# Redesigning a nanobody against a CheY-like chemotaxis protein

The target, a CheY-like protein from Hyphomicrobiales: MTKDPRQRLKDRRILVIEDEYFLADDLKRVLSSEGAHVIGPTGDRAEAIKLIDRDGFEIAVIDINLHDELAYPLADELERKGIPFVFATGYSRDVIPDRFARVLRWEKPYELRGIVDGLVGLCERSMRGVRRPIAE

The starting nanobody: EVQLQESGGGLVQAGGSLRLSCAASGRTSGIYAMGWFRQAPGKEREFVAEIIWRTGTTYYADSVKGRFTISRDNAKNTVYLQMNSLKPEDTAVYYCAAIIASSLEHPYWGQGTQVTVSS

Predicted starting complex, target first:
Amino acid sequence: MTKDPRQRLKDRRILVIEDEYFLADDLKRVLSSEGAHVIGPTGDRAEAIKLIDRDGFEIAVIDINLHDELAYPLADELERKGIPFVFATGYSRDVIPDRFARVLRWEKPYELRGIVDGLVGLCERSMRGVRRPIAE
Amino acid sequence: EVQLQESGGGLVQAGGSLRLSCAASGRTSGIYAMGWFRQAPGKEREFVAEIIWRTGTTYYADSVKGRFTISRDNAKNTVYLQMNSLKPEDTAVYYCAAIIASSLEHPYWGQGTQVTVSS
Repeated sequence: MTKDPRQRLKDRRILVIEDEYFLADDLKRVLSSEGAHVIGPTGDRAEAIKLIDRDGFEIAVIDINLHDELAYPLADELERKGIPFVFATGYSRDVIPDRFARVLRWEKPYELRGIVDGLVGLCERSMRGVRRPIAE
Repeated sequence: EVQLQESGGGLVQAGGSLRLSCAASGRTSGIYAMGWFRQAPGKEREFVAEIIWRTGTTYYADSVKGRFTISRDNAKNTVYLQMNSLKPEDTAVYYCAAIIASSLEHPYWGQGTQVTVSS
């Protein structure tokens, strides 16, 4: 097994749902540089639904506002299937539904490296670690 | 919210076996993983075993590999820990844990069940 300490997301399959072409491309490039296999990116709701149904990824990054429509139904479907996700969005959201209050969120403008670091942390937060924070 | 209820703990002789169960109730549709931790007196809570709910993939602490087996029953939202070849150092309170897809950093914990392995 080859290990590259620079590839912190090696072989992770990550779905990106983002409708801004240049941001989606930048996300794909940065995630791929860390070894991830990016599914999508897509900003199309119908394509996103099909990709979620195929279930070929382990975590998703979702922009809440896709073409001026809210993407919460996609997040609901990801939760129903037990697939982890995070939000990368352009607005502060006092209106984030309570059911998603604990979802990690990056508000635009955000550093792409910060999203990568967050995804690395989530991929490493399985229960398998030597120490886990105890919920309080 | 998710509530977890452990059962199956008890007193057993070294070399014996026990099977723990943990049933999840409440908002269970989003379960990403369930697992077991344990805490011996005076020690920190430590990872024992985990099963990824969608795939059935399992992970074990080195100290229990080959002796413990985690399994699941998706229809009952229940995870099991089969503990064989028990040793006195396995004595601990065993806690069920669950994480859901929308809150990976906030695990839910059960109340714990005591396992005591006598020499």

The site is mostly loops. It takes in target D55 and F57, the stretch from E79 to F85, the R99 to V103 loop, and the arginine-rich end of the chain from L122 onward. Both chains are numbered sequentially, with no antibody scheme. All structures and binding outcomes here are computed, not measured. Each round starts from the best design so far, which I call the reference.

## Round 1: S103D

Binder S103, in CDR3, rests against target R102. Applying S103D yields a binder predicted to be tighter, and it becomes the reference. Aspartate keeps the packing and adds a salt bridge to that arginine, so the likely gain is a complementary charge at an existing contact.

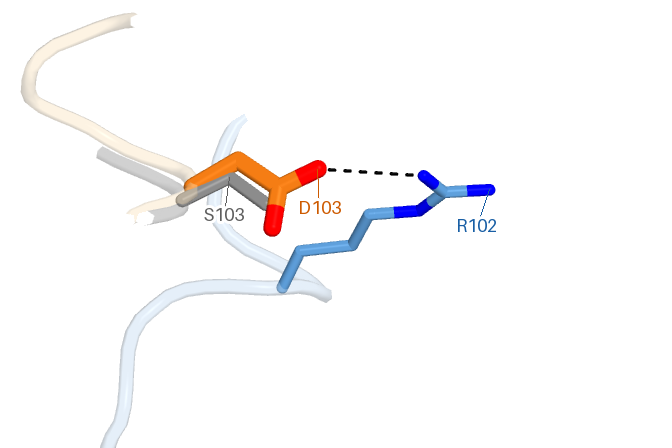
S103D beside target R102, with the old side chain gray, the new one orange and the target blue. Dashes in these pictures mark polar contacts in a single prediction; the text goes by what most predictions agree on, which may be fewer bonds.

## Round 2: Y59R, I99T, S102I

Binder Y59 in CDR2 lies against target R128. In CDR3, I99 touches target M127, while S102 hydrogen-bonds to target E79, touches F85 and pairs backbones with V103. Predicted affinity after the three changes: improved, and all carry forward.

I102 gives up those hydrogen bonds but nestles among target E79, F85, F100 and V103. T99 still meets target M127, and R59 only grazes target E124 and S126. Filling a largely hydrophobic patch at 102 is a plausible explanation, though this round cannot apportion the credit.

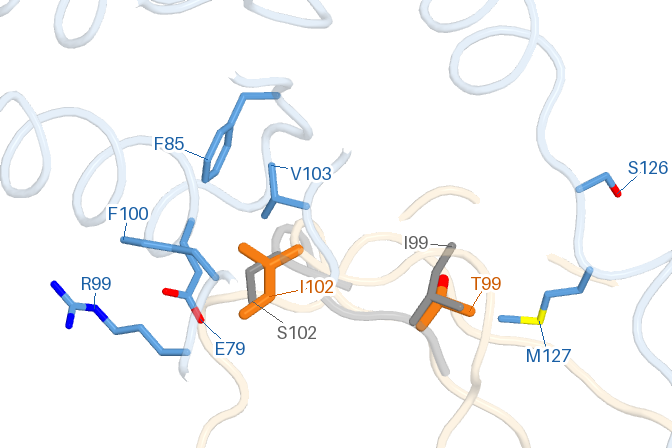
S102I and I99T with target E79, F85, F100, V103 and M127.

## Round 3: R54N

Binder R54, in CDR2, forms a salt bridge with target D55, hydrogen-bonds to the F57 and K81 backbones, and lies along G82 and I83. The R54N change seems to hurt predicted binding, so R54 stays. Only the bond to target K81 survives, presumably because asparagine has neither the reach nor the charge for the rest.

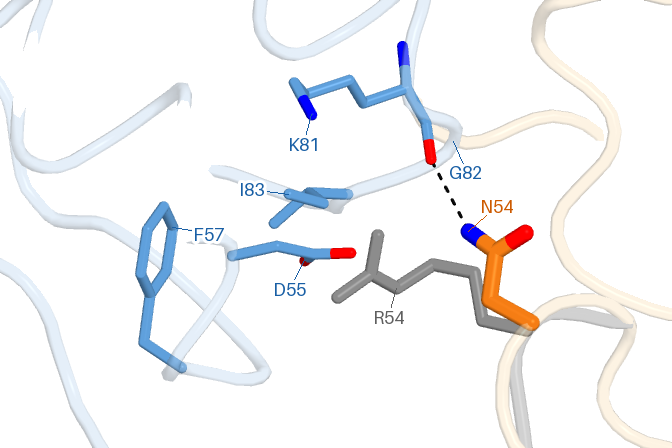
R54N with target D55, F57, K81, G82 and I83.

## Round 4: R59W

Binder R59 has only glancing contact with target E124 and S126. Against the reference, R59W is computed to be worse and is dropped. Tryptophan leans on target R128, but binder Y60 loses its backbone hydrogen bond to that residue, and binder R54 loses its bond to target K81. The ring may disturb more than it contributes.

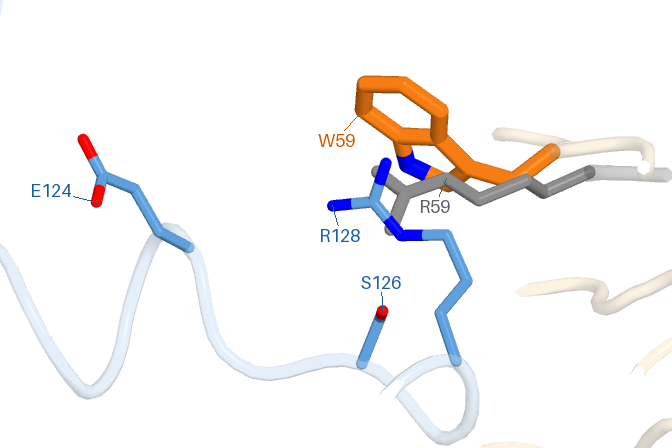
R59W with target E124, S126 and R128.

## Round 5: S29E, G30Q, A101N

In CDR1, S29 touches target R80 and G30 skims target E79, R80 and G82. In CDR3, A101 sits on target G82 and I83. With all three changes in place, the binder is predicted to underperform the reference, and none is kept.

Q30 hydrogen-bonds to target E79, and N101 to the backbones of target L78, E79 and I83. Meanwhile E29 hardly reaches the target, and binder R54 comes off target G82. The new bonds may not repay the cost of stripping water from polar groups, but no single change can be blamed.

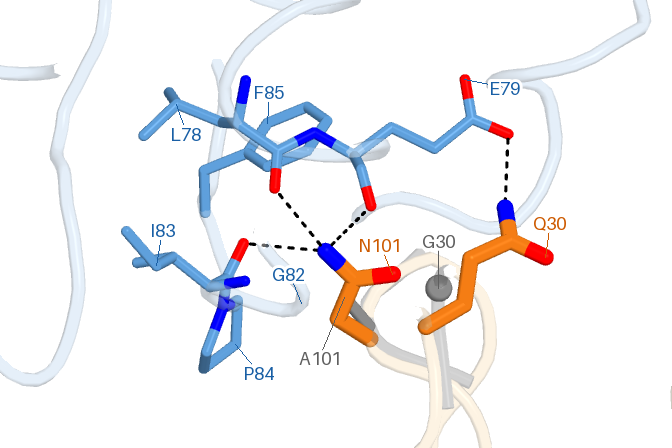
A101N and G30Q with target L78, E79, G82, I83 and P84.

## Round 6: D103S

Binder D103 holds the salt bridge to target R102. Reverting it to serine yields a binder predicted to be looser, so aspartate stays. Serine still touches the arginine and even hydrogen-bonds to it. Together with round 1, this suggests that the charge is what counts.

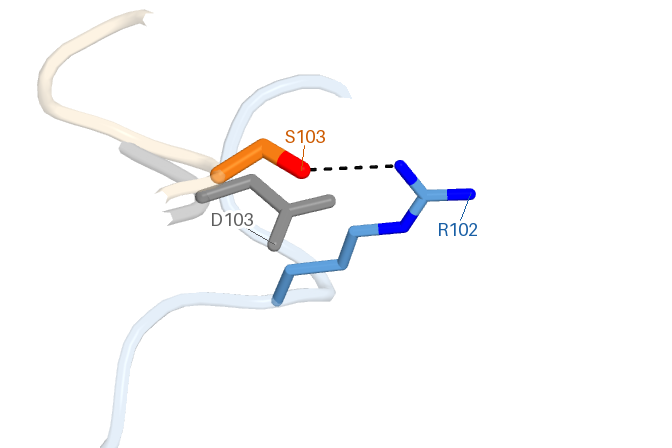
D103S beside target R102.

## Round 7: M34E

Binder M34, in CDR1, only brushes target M127. Predicted affinity after M34E: about unchanged, and the reference keeps methionine. Glutamate is just as peripheral, which probably explains the indifference.

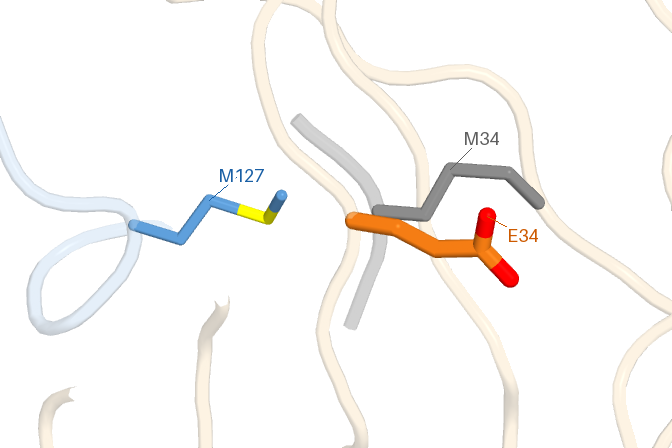
M34E near target M127.

## Round 8: A33W

Neighboring binder A33 also scarcely meets target M127. The A33W change seems to hurt predicted binding badly and is discarded. Tryptophan finds no stable partner, binder E50 loses its hydrogen bonds to target S126 and the M127 backbone, and binder S29 leaves target R80. My reading is that the bulky ring pushes the M127 segment out of position.

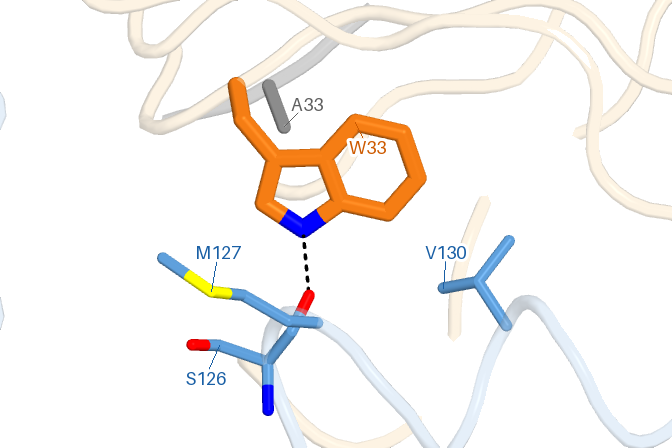
A33W with target S126, M127 and V130.

## Round 9: A33F, R54K, I102R

Binder A33 borders target M127, binder R54 bridges to target D55, and binder I102 fills the patch around target F85. This set is computed to be worse than the reference and is not kept.

F33 lies against target R125, S126 and M127. K54 retains the salt bridge but loses arginine's hydrogen bonds to the target backbone. Binder R102 pairs with target E79 and bonds to the R99 backbone, while abandoning F85, F100 and V103. Any of the three could contribute to the loss.

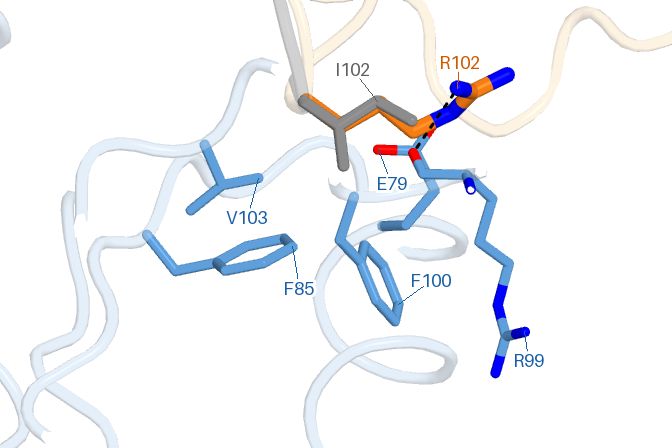
I102R with target E79, F85, R99, F100 and V103.

## Round 10: I102P

Binder I102 contacts target E79, F85, F100 and V103. With I102P in place, the binder is predicted to fall far below the reference, so isoleucine stays. Proline keeps all those partners except F100, and binder R54 slips off target G82. That seems too little to explain so large a drop, and proline's rigid backbone may also strain CDR3.

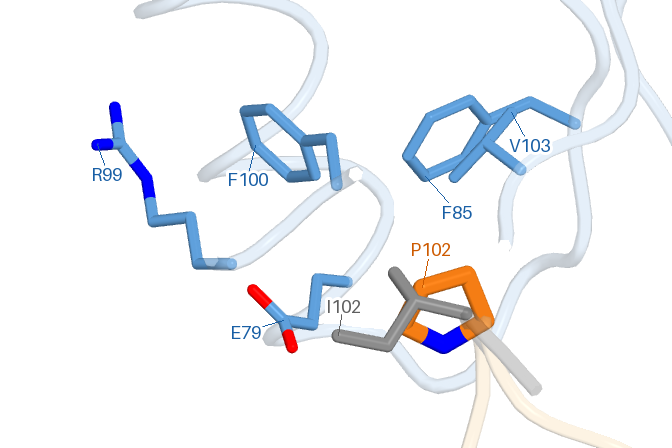
I102P with target E79, F85, R99, F100 and V103.

## Round 11: A33Y

Binder A33 sits at the edge of target M127. Applying A33Y yields a binder predicted to be looser, and alanine remains. Tyrosine covers target R125, S126 and M127 and hydrogen-bonds to the R125 backbone. These added contacts do not explain the loss, though crowding would fit the tryptophan result.

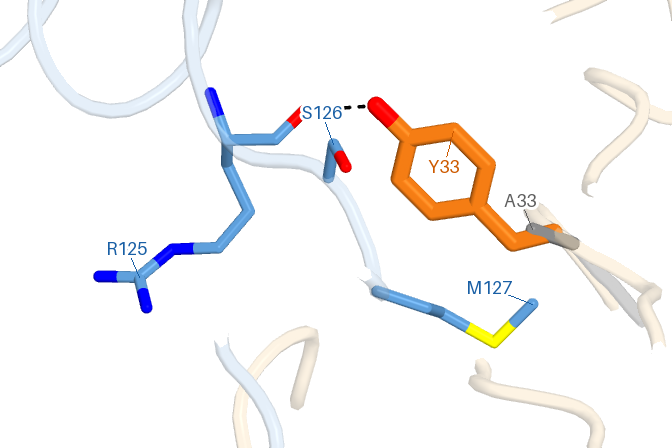
A33Y with target R125, S126 and M127.

## Round 12: R59G

Binder R59 still only grazes target E124 and S126. Predicted affinity after R59G: improved, making this the reference.

Glycine has no lasting target contact. Elsewhere, binder A33 settles onto target M127 as binder T99 leaves it, and binder E105 loses a salt bridge to target R125. The contacts offer no clear reason for the gain. Since tryptophan fares worse here, shedding bulk may let the nearby target loop seat more comfortably.

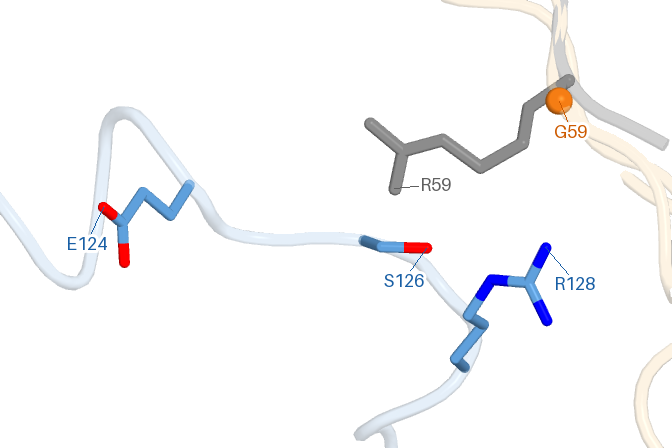
R59G with target E124, S126 and R128.

## Round 13: R54V

Binder R54 links target D55 and F57 with the K81 to I83 stretch. The R54V change seems to hurt modelled binding and is dropped. Valine only skims target K81 and G82, and the return of binder E105's salt bridge does not compensate. As with asparagine, a short neutral side chain apparently cannot replace arginine's network.

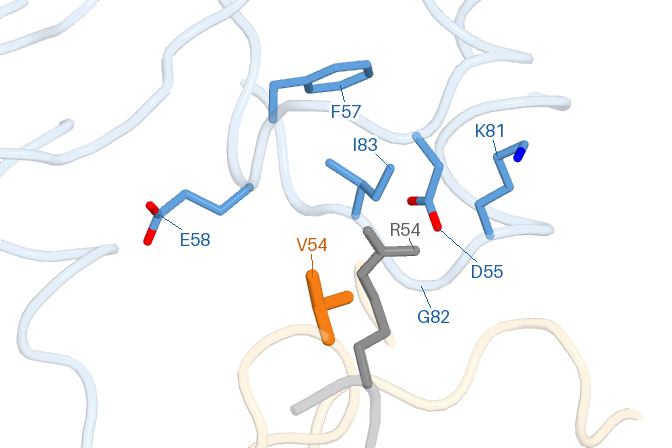
R54V with target D55, F57, K81, G82 and I83.

## Round 14: L104E

Binder L104, in CDR3, rests on target L122 and R125. Against the reference, L104E is computed to be far worse, so leucine stays. The variant cannot be placed reliably on the target, leaving its contacts unknown. Burying a carboxylate against target L122 is a likely problem, even with an arginine nearby.

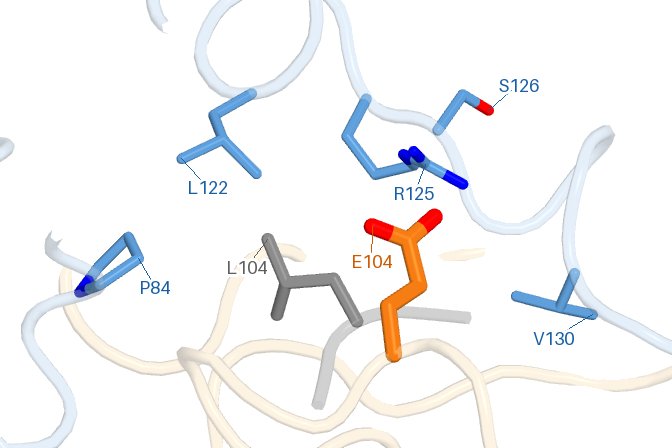
L104E, laid onto the earlier design's pose, with target P84, L122, R125, S126 and V130.

## Round 15: I102R

Binder I102, seated among target E79, F85, F100 and V103, now changes to arginine alone. With I102R in place, the binder is predicted to underperform the reference by a wide margin, and the change is rejected.

Arginine forms a salt bridge with target E79, bonds to the R99 backbone and still touches F85, but loses F100 and V103. Packing around target M127 also rearranges. The new charge pair seems a poor trade for a hydrophobic fit.

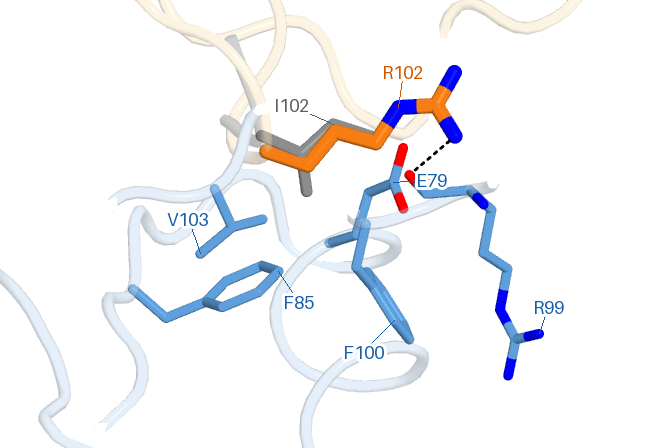
I102R with target E79, F85, R99, F100 and V103.

## Round 16: A33H

In the current reference, binder A33 lies against target M127. Applying A33H yields a binder predicted to be roughly equivalent, and alanine is retained. Histidine touches target R125 and M127 and hydrogen-bonds to the R125 backbone, while binder E50 loses its packing with M127. The smaller ring may fit more easily than tyrosine or tryptophan, although those were tried before R59G.

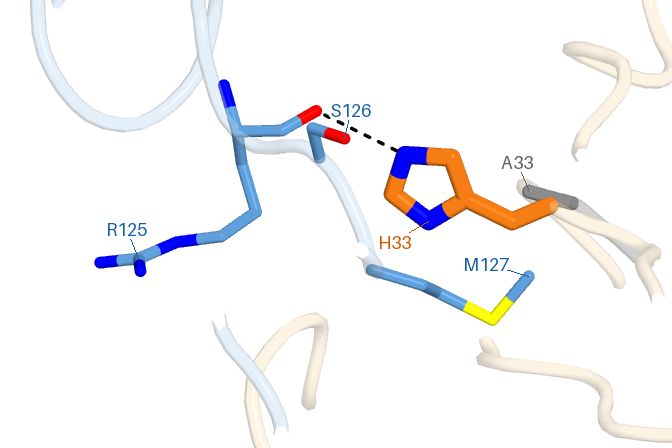
A33H with target R125, S126 and M127.

## What this target wants

The best design comes from round 12 and is predicted to bind far better than the start. It carries Y59G, I99T, S102I and S103D.

Final sequence: EVQLQESGGGLVQAGGSLRLSCAASGRTSGIYAMGWFRQAPGKEREFVAEIIWRTGTTGYADSVKGRFTISRDNAKNTVYLQMNSLKPEDTAVYYCAATIAIDLEHPYWGQGTQVTVSS

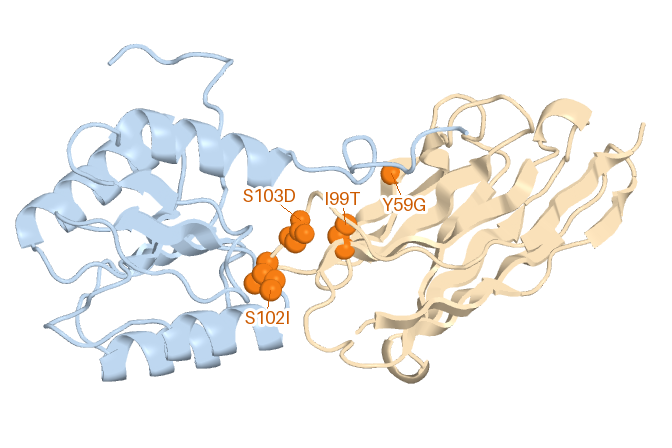
The final complex, with the target pale blue, the binder pale orange and the side chains that differ from the start as orange spheres.

In CDR3, the predictions favor a branched hydrophobic residue at 102 for target F85, F100 and V103, an acid at 103 for target R102, and leucine at 104 for target L122. In CDR2, they favor arginine at 54, which reaches both target D55 and the nearby backbone.

The target's tail lies across the nanobody's framework face in the model. Binder A33, F37, F47 and E50 surround target M127, while binder R45 and W109 meet target R132 and P133. Of those binder positions, only 33 is varied here, and alanine or histidine does best. Glycine is favored at 59, and the separate effect of I99T is unknown.

The predictions argue against large aromatics at 33, tryptophan at 59, short neutral residues at 54, proline or arginine at 102, and glutamate at 104. Extra hydrogen bonds or salt bridges do not reliably improve predicted binding, especially when they displace existing packing.